# Mutating a nanobody against Immunity protein 50

The target is Immunity protein 50 of a polymorphic toxin system, from Chitinophaga.

Target sequence: MLYIDKNEGLINYLSGKYSLISSKLYRMDIYNDAKSDLIVDLYFELLYTPVNSRIKLTFTEIEEYSFYHHRSNYFYNVERLKFLRKDNFMYLSIDPYDEDQNISIEDRDFILSKNVEGYFI

Starting nanobody, numbered sequentially: QVQLVESGGGLVQAGGSLRLSCAVSGRTSSIRFIGWFRQAPGKEREFVAGIRWRAGIAYVADSAKGRFTISRDNAKNSVYLQMDSLKPEDTALYYCAAYVRPSGPIRAVSGSFDYWGQGTQVTVSS

This is the structural model for those sequences.
Amino acid sequence: MLYIDKNEGLINYLSGKYSLISSKLYRMDIYNDAKSDLIVDLYFELLYTPVNSRIKLTFTEIEEYSFYHHRSNYFYNVERLKFLRKDNFMYLSIDPYDEDQNISIEDRDFILSKNVEGYFI
Amino acid sequence: QVQLVESGGGLVQAGGSLRLSCAVSGRTSSIRFIGWFRQAPGKEREFVAGIRWRAGIAYVADSAKGRFTISRDNAKNSVYLQMDSLKPEDTALYYCAAYVRPSGPIRAVSGSFDYWGQGTQVTVSS
């Protein structure tokens, strides 16, 4: 694994020329660490990069997450994205309500945490 | 087991400001989100603004963006709605409400909220 960055640095790295838009979420791990703290790992495959095409995001100090799937939906293709910092929290939505770069209560498939780290895998 | 009491409503001229308060008591540890809703005569209750209870993250509806600010006073278990640049269209009965459901994402619709205050009237004259 090659470390990318964390928190706001990671958000900036992935919201410029590198973006999770047009990626596929292909794996989600939800588990506890040795201290029984909740961890969520999200695994993305980038469509348009010939090298380092897979990214893992690790979320810790999670405040809330919500992911929903129904079989009539397509797989988790990321067509729109919000990845931003709000106060002391990092926020990712892979099914946002709109393309406004503000958190919305109507956003779906989201995770809100104090920390996120990114890795090429 | 959660009680909510609104205050701070009144009559104000267009362009003016009001600050609404929501005093929250009872089993506050179960609260996930406090929302402000409003209802004008003949209309349904609509979400105006809300705040995640623990995290303090604020959300404002499109109709109120740039004009209304929601905040929480941690010491007083109170939530405030600062309303600036008021318009006659803001005239409504304003409710605060608590979301305590343990699972699923918060939905900014009145039917999803478990506890309600009695409301405080806001009247904006031209």
């Amino acid at each position: 694994m090659l470390y990318i960055d964390k928190n706001e640095g990671l958000i900036n790295y992935l919201s410029g020329k590198y973006s999770l838009i047009s990626s596929k979420l292909y794996r989600m791990d939800i588990y506890n660490d040795a201290k029984s703290d909740l961890i969520v790992d999200l695994y993305f495959e980038l469509l348009y990069t010939p090298v380092n095409s897979r990214i893992k995001l690790t979320f810790t100090e999670i405040e809330e997450y919500s992911f929903y799937h129904h079989r009539s939906n397509y797989f988790y293709n990321v067509e729109r994205l919000k990845f931003l910092r709000k106060d002391n929290f990092m926020y990712l939505s892979i099914d946002p309500y709109d393309e406004d770069q503000n958190i919305s209560i109507e956003d779906r498939d989201f995770i809100l945490s104090k920390n996120v780290e990114g890795y090429f895998i | 087991q959660v009680q909510l009491v609104e205050s701070g409503g009144g009559l104000v001229q267009a362009g003016g400001s009001l600050r609404l308060s929501c005093a929250v008591s009872g089993r506050t540890s179960s609260i996930r989100f406090i929302g402000w809703f409003r209802q004008a005569p003949g209309k349904e209750r609509e979400f105006v603004a809300g705040i995640r209870w623990r995290a303090g993250i604020a959300y404002v509806a499109d109709s109120a963006k740039g004009r209304f600010t929601i905040s929480r006073d941690n010491a007083k278990n109170s939530v405030y709605l600062q309303m600036d640049s008021l318009k006659p269209e803001d005239t409504a009965l304003y409710y605060c409400a608590a979301y305590v459901r343990p699972s699923g994402p918060i939905r900014a619709v009145s039917g999803s909220f478990d506890y309600w205050g009695q409301g405080t009237q806001v009247t904006v004259s031209s």

All structures and binding effects here come from computation, not measurement.

## Round 1: binder Ile57 and Gly104

The mutant with glycine in place of Ile57 (CDR2) and glutamine in place of Gly104 (CDR3) should bind far less avidly than the starting baseline. Ile57 rests against target Lys86, Asp87 and Phe89, while Gly104 grazes target Glu64. The mutant has no reliable pose, so lost packing and added bulk are both suspects.

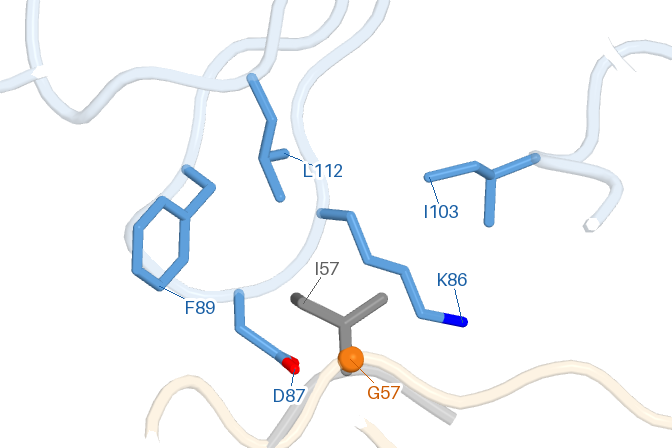
Glycine in place of Ile57, overlaid on the earlier pose near Lys86, Asp87 and Phe89, with the old side chain gray, the new residue orange and target residues blue. Throughout, dashed lines are the polar contacts of just the one model drawn; the discussion ignores those that don't recur across predictions.

## Round 2: binder Phe113

Against the baseline, tryptophan in place of Phe113 (CDR3) likely ties on binding. The larger ring just reaches target Ile105, which binder Phe47 now contacts instead of Phe33. These changes may cancel out, and the baseline stays.

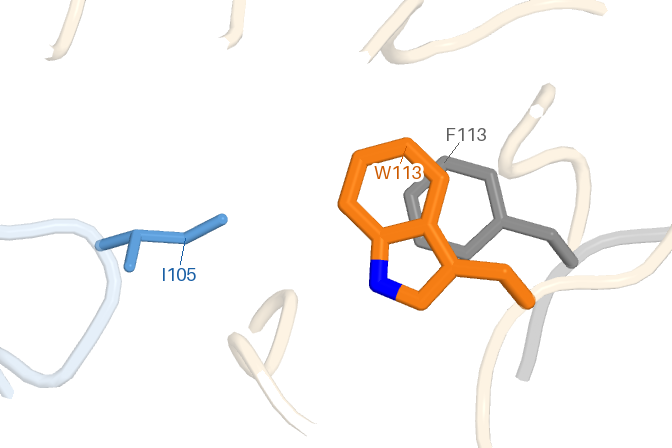
Tryptophan in place of Phe113, with target Ile105.

## Round 3: binder Ile106

With valine in place of Ile106 (CDR3), the predicted grip is about as tight as the baseline's. Both branched side chains pack against target Ile105, and binder Pro105 picks up target Phe110. The mutation is not kept.

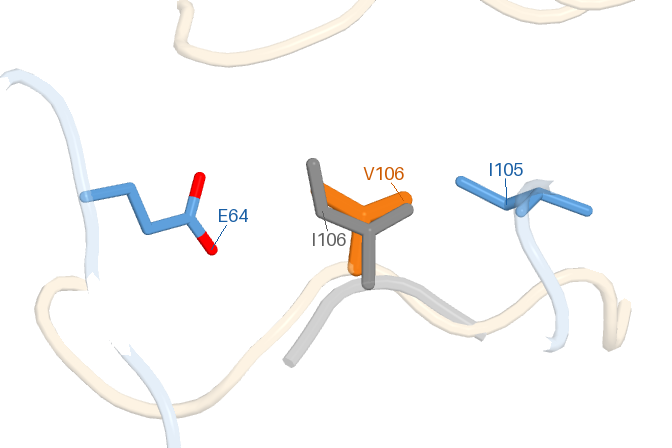
Valine in place of Ile106, with target Glu64 and Ile105.

## Round 4: binder Ala55

For isoleucine in place of Ala55 (CDR2), the binding outlook is likely positive. Target Glu63 and Phe89 remain its partners, but the larger hydrophobic side chain probably covers them more fully. Binder Phe47 also meets target Ile105. This becomes the baseline.

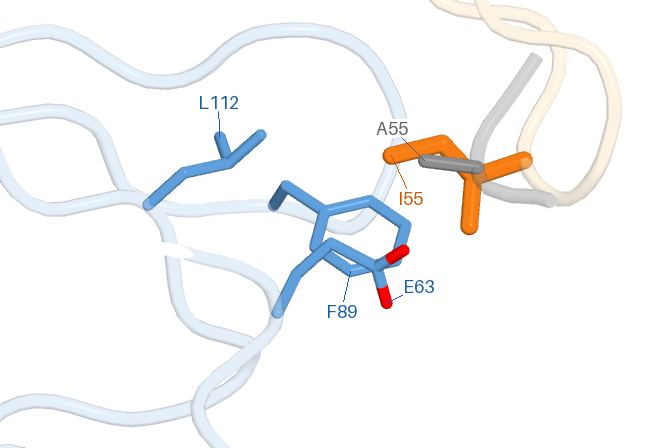
Isoleucine in place of Ala55, with target Glu63, Phe89 and Leu112.

## Round 5: binder Arg52 and Gly56

The CDR2 mutant with glutamine in place of Arg52 and methionine in place of Gly56 should bind far less avidly than the baseline. Arg52 forms a salt bridge with target Glu64 and lies against Leu112; Gly56 brushes target Asp87. No dependable pose emerges. Lost charge or a crowded loop could be responsible, and both mutations are dropped.

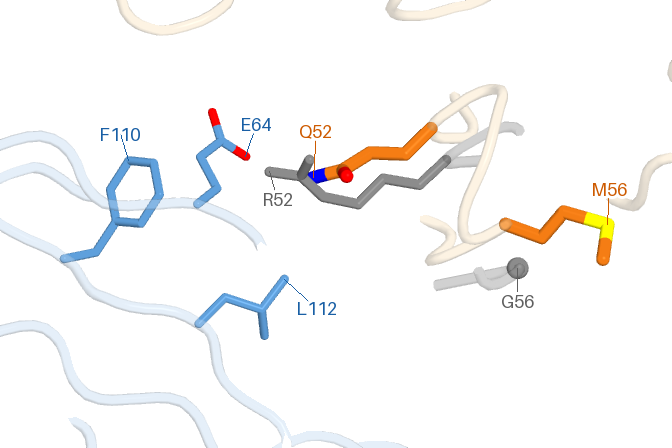
Glutamine in place of Arg52 and methionine in place of Gly56, with target Glu64, Phe110 and Leu112.

## Round 6: binder Tyr59

Against the baseline, methionine in place of Tyr59 (CDR2) likely loses heavily on binding. Tyrosine lies along target loop residues Ile103, Ser104 and Ile105, whereas methionine reaches only the isoleucines. A broad, rigid ring seems to suit this surface better than a flexible chain.

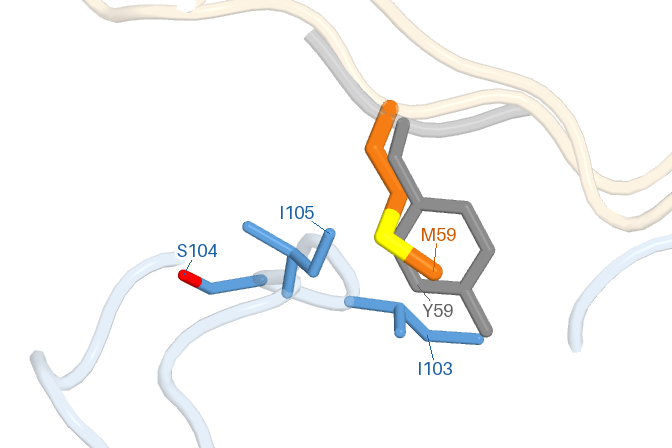
Methionine in place of Tyr59, with target Ile103, Ser104 and Ile105.

## Round 7: binder Ala58

With proline in place of Ala58 (CDR2), the predicted grip is looser than the baseline's. A glancing contact with target Lys86 becomes fuller packing, which does not explain the loss. Proline may strain the backbone between binder Ile57 and Tyr59, so alanine stays.

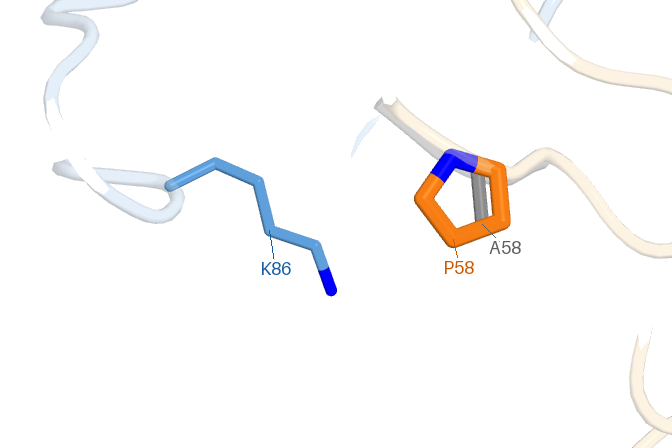
Proline in place of Ala58, with target Lys86.

## Round 8: binder Arg32 and Ile55

For leucine in place of Arg32 (CDR1) with valine in place of Ile55 (CDR2), the binding outlook is likely neutral. Leucine gives up the salt bridge to target Glu64, while valine still sits against target Glu63 and Phe89. That bridge looks dispensable, unless the mutations offset each other. Neither is kept.

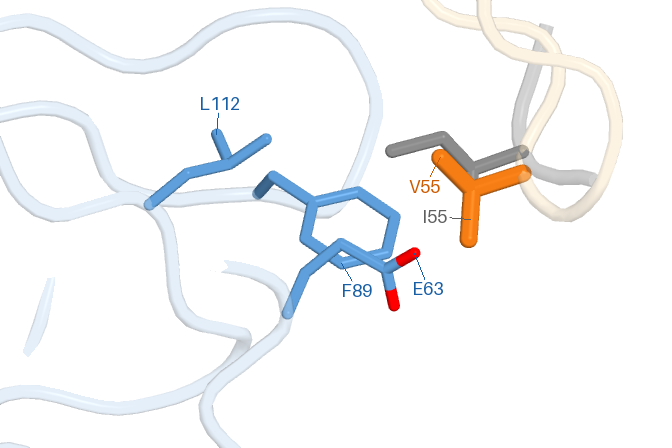
Valine in place of Ile55, with target Glu63, Phe89 and Leu112.

## Round 9: binder Ile106

The mutant with valine in place of Ile106, now made alongside Ile55, should bind more avidly than the baseline. Either residue packs against target Ile105, so the contacts do not explain the gain. Given the tie in round 3, the benefit may depend on the surrounding sequence. This becomes the baseline.

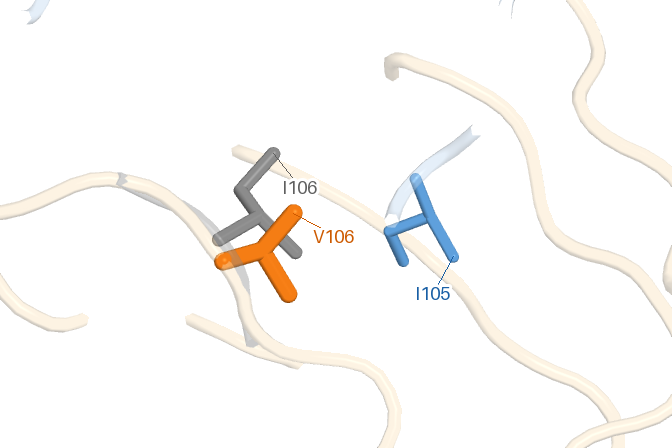
Valine in place of Ile106, with target Ile105.

## Round 10: binder Phe33

Against the baseline, tyrosine in place of Phe33 (CDR1) likely loses badly on binding. The residue trades packing against target Ile105 for a hydrogen bond to target Glu64. The added hydroxyl may be costly to bury, or may disturb binder Arg52's bridge to that glutamate. Phenylalanine stays.

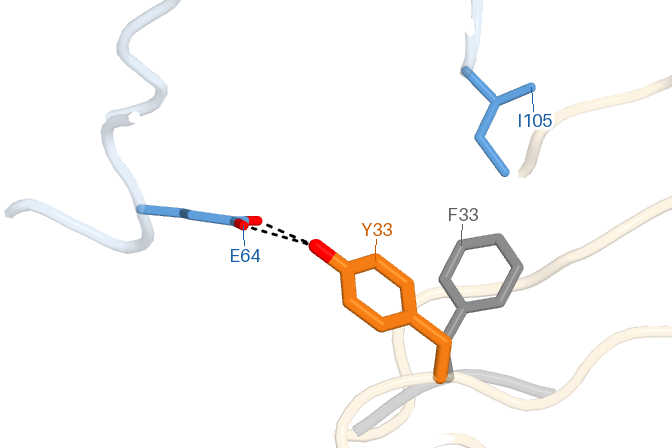
Tyrosine in place of Phe33, with target Glu64 and Ile105.

## Round 11: binder Arg101 and Phe113

With glycine in place of Arg101 and tryptophan in place of Phe113, both in CDR3, the predicted grip is tighter than the baseline's. Position 101 has no stable target contact before or after, and Trp113 only skims target Ile105.

Elsewhere, binder Ala108 gains a backbone hydrogen bond to target Glu106, while it and Phe33 leave target Ile105. Binder Ile57 shifts from target Leu112 to Asp87, and binder Asp62 nears the like-charged target Asp100. CDR3 may be settling differently. Tryptophan alone tied on an earlier baseline and glycine is untested alone, so neither takes sole credit. Both are carried forward.

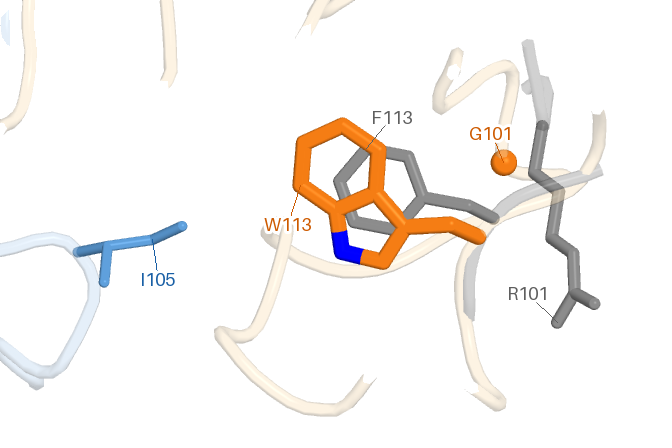
Tryptophan in place of Phe113 and glycine in place of Arg101, with target Ile105.

## Round 12: binder Arg107

For aspartate in place of Arg107 (CDR3), the binding outlook is likely strongly negative. Arginine sits near target Arg108, an apparent repulsion, yet aspartate forms no bridge there and merely grazes target Ile105. Binder Ala108 loses its hydrogen bond. Target Glu106 and Asp107 may repel the new acid, and arginine stays.

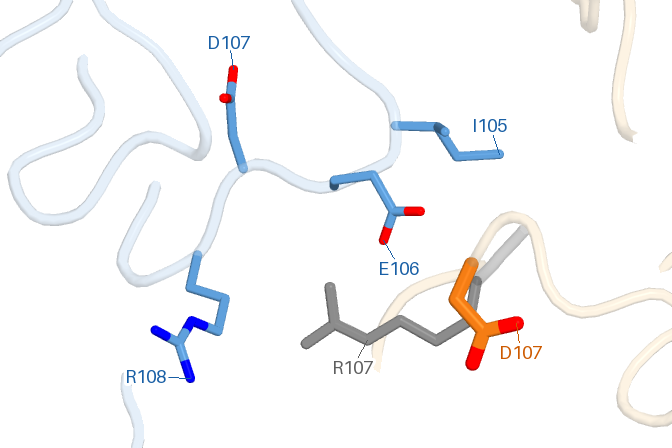
Aspartate in place of Arg107, with target Ile105, Glu106, Asp107 and Arg108.

## Round 13: binder Ala108

The mutant with lysine in place of Ala108 (CDR3) should bind far less avidly than the baseline. Lysine presses against target Ile105 and Glu106, without the backbone hydrogen bond or a salt bridge. Binder Pro105 leaves target Ser66, Phe33 regains target Ile105, and Ile57 slides back to target Leu112. The long side chain probably displaces the loop, and is not kept.

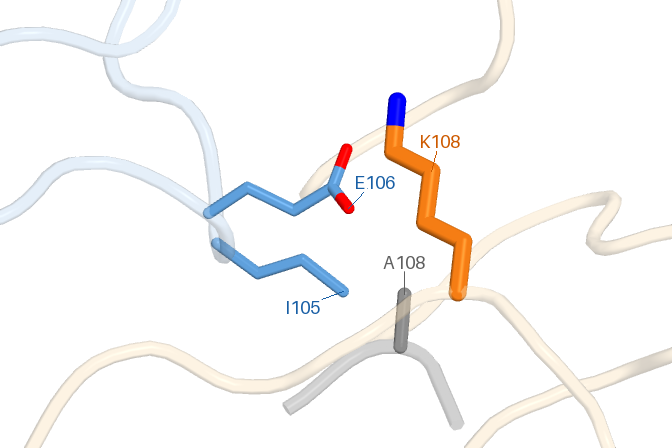
Lysine in place of Ala108, with target Ile105 and Glu106.

## Round 14: binder Arg52 and Ala108

Against the baseline, valine in place of Arg52 (CDR2) with threonine in place of Ala108 (CDR3) likely loses by a wide margin on binding. No credible pose is found. Valine cannot bridge to target Glu64, and threonine may crowd the backbone bond to target Glu106, but their effects cannot be separated. Both are dropped.

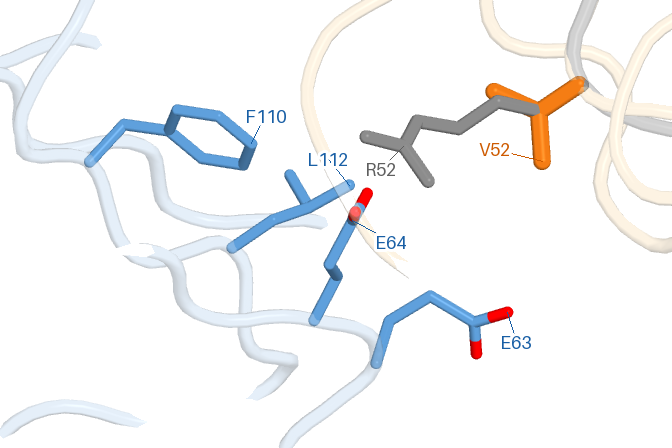
Valine in place of Arg52, overlaid on the earlier pose near target Glu63, Glu64, Phe110 and Leu112.

## Round 15: binder Arg52

With lysine in place of Arg52, the predicted grip is far looser than the baseline's. The bridge to target Glu64 and the packing against Leu112 both survive, so the contacts do not account for it. Arginine's longer reach and flat, multiply hydrogen-bonding tip may matter beyond its charge. Arginine stays.

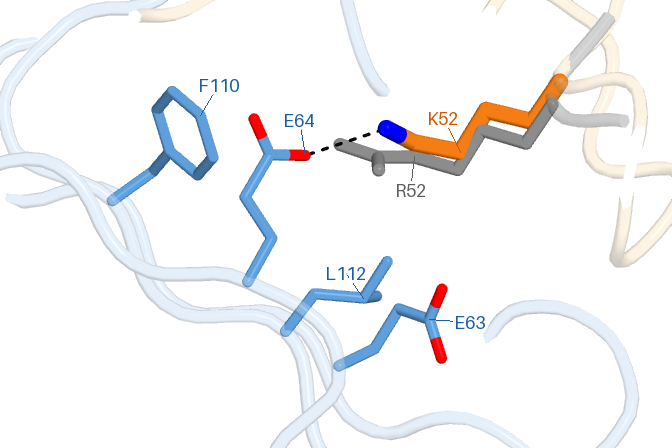
Lysine in place of Arg52, with target Glu63, Glu64, Phe110 and Leu112.

## Round 16: binder Arg52

For phenylalanine in place of Arg52, the binding outlook is likely very poor, and the pose is uncertain. A ring might cover target Leu112 but cannot pair with Glu64. Together with the lysine result, this suggests that the site needs both arginine's charge and its shape. The baseline stands.

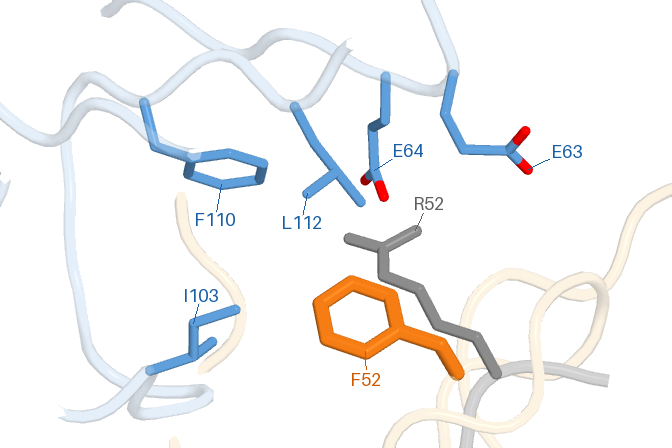
Phenylalanine in place of Arg52, with target Glu63, Glu64, Ile103, Phe110 and Leu112.

## The best design

The round 11 design, carrying Ile55, Gly101, Val106 and Trp113, is predicted to bind far better than the start, with moderate confidence in its interface.

Final sequence: QVQLVESGGGLVQAGGSLRLSCAVSGRTSSIRFIGWFRQAPGKEREFVAGIRWRIGIAYVADSAKGRFTISRDNAKNSVYLQMDSLKPEDTALYYCAAYVGPSGPVRAVSGSWDYWGQGTQVTVSS

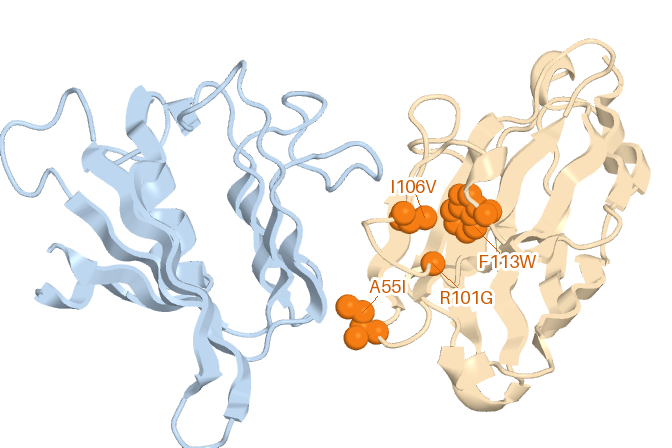
The final complex, with the target pale blue, the binder pale orange and the changed side chains as orange spheres.

## What the target wants

The predictions favor a binder that pairs charges with the target's acids and covers the hydrophobic surface beside them. Binder Arg52 bridges to target Glu64, and every variant replacing it fares far worse. Binder Arg54 and Lys65 pair with target Glu63 and Asp100, though neither is tested.

For packing, they favor branched hydrophobic residues at binder positions 55 and 57 over target Phe89, and Tyr59 along target Ile103 to Ile105. Binder Phe47 and Val106 also cover target Ile105. A small residue at binder position 108 appears to let the backbone reach target Glu106.

They disfavor tyrosine at binder position 33, proline at 58, methionine at 59, aspartate at 107 and lysine at 108, even where the mutation offers a new contact or removes an apparent repulsion.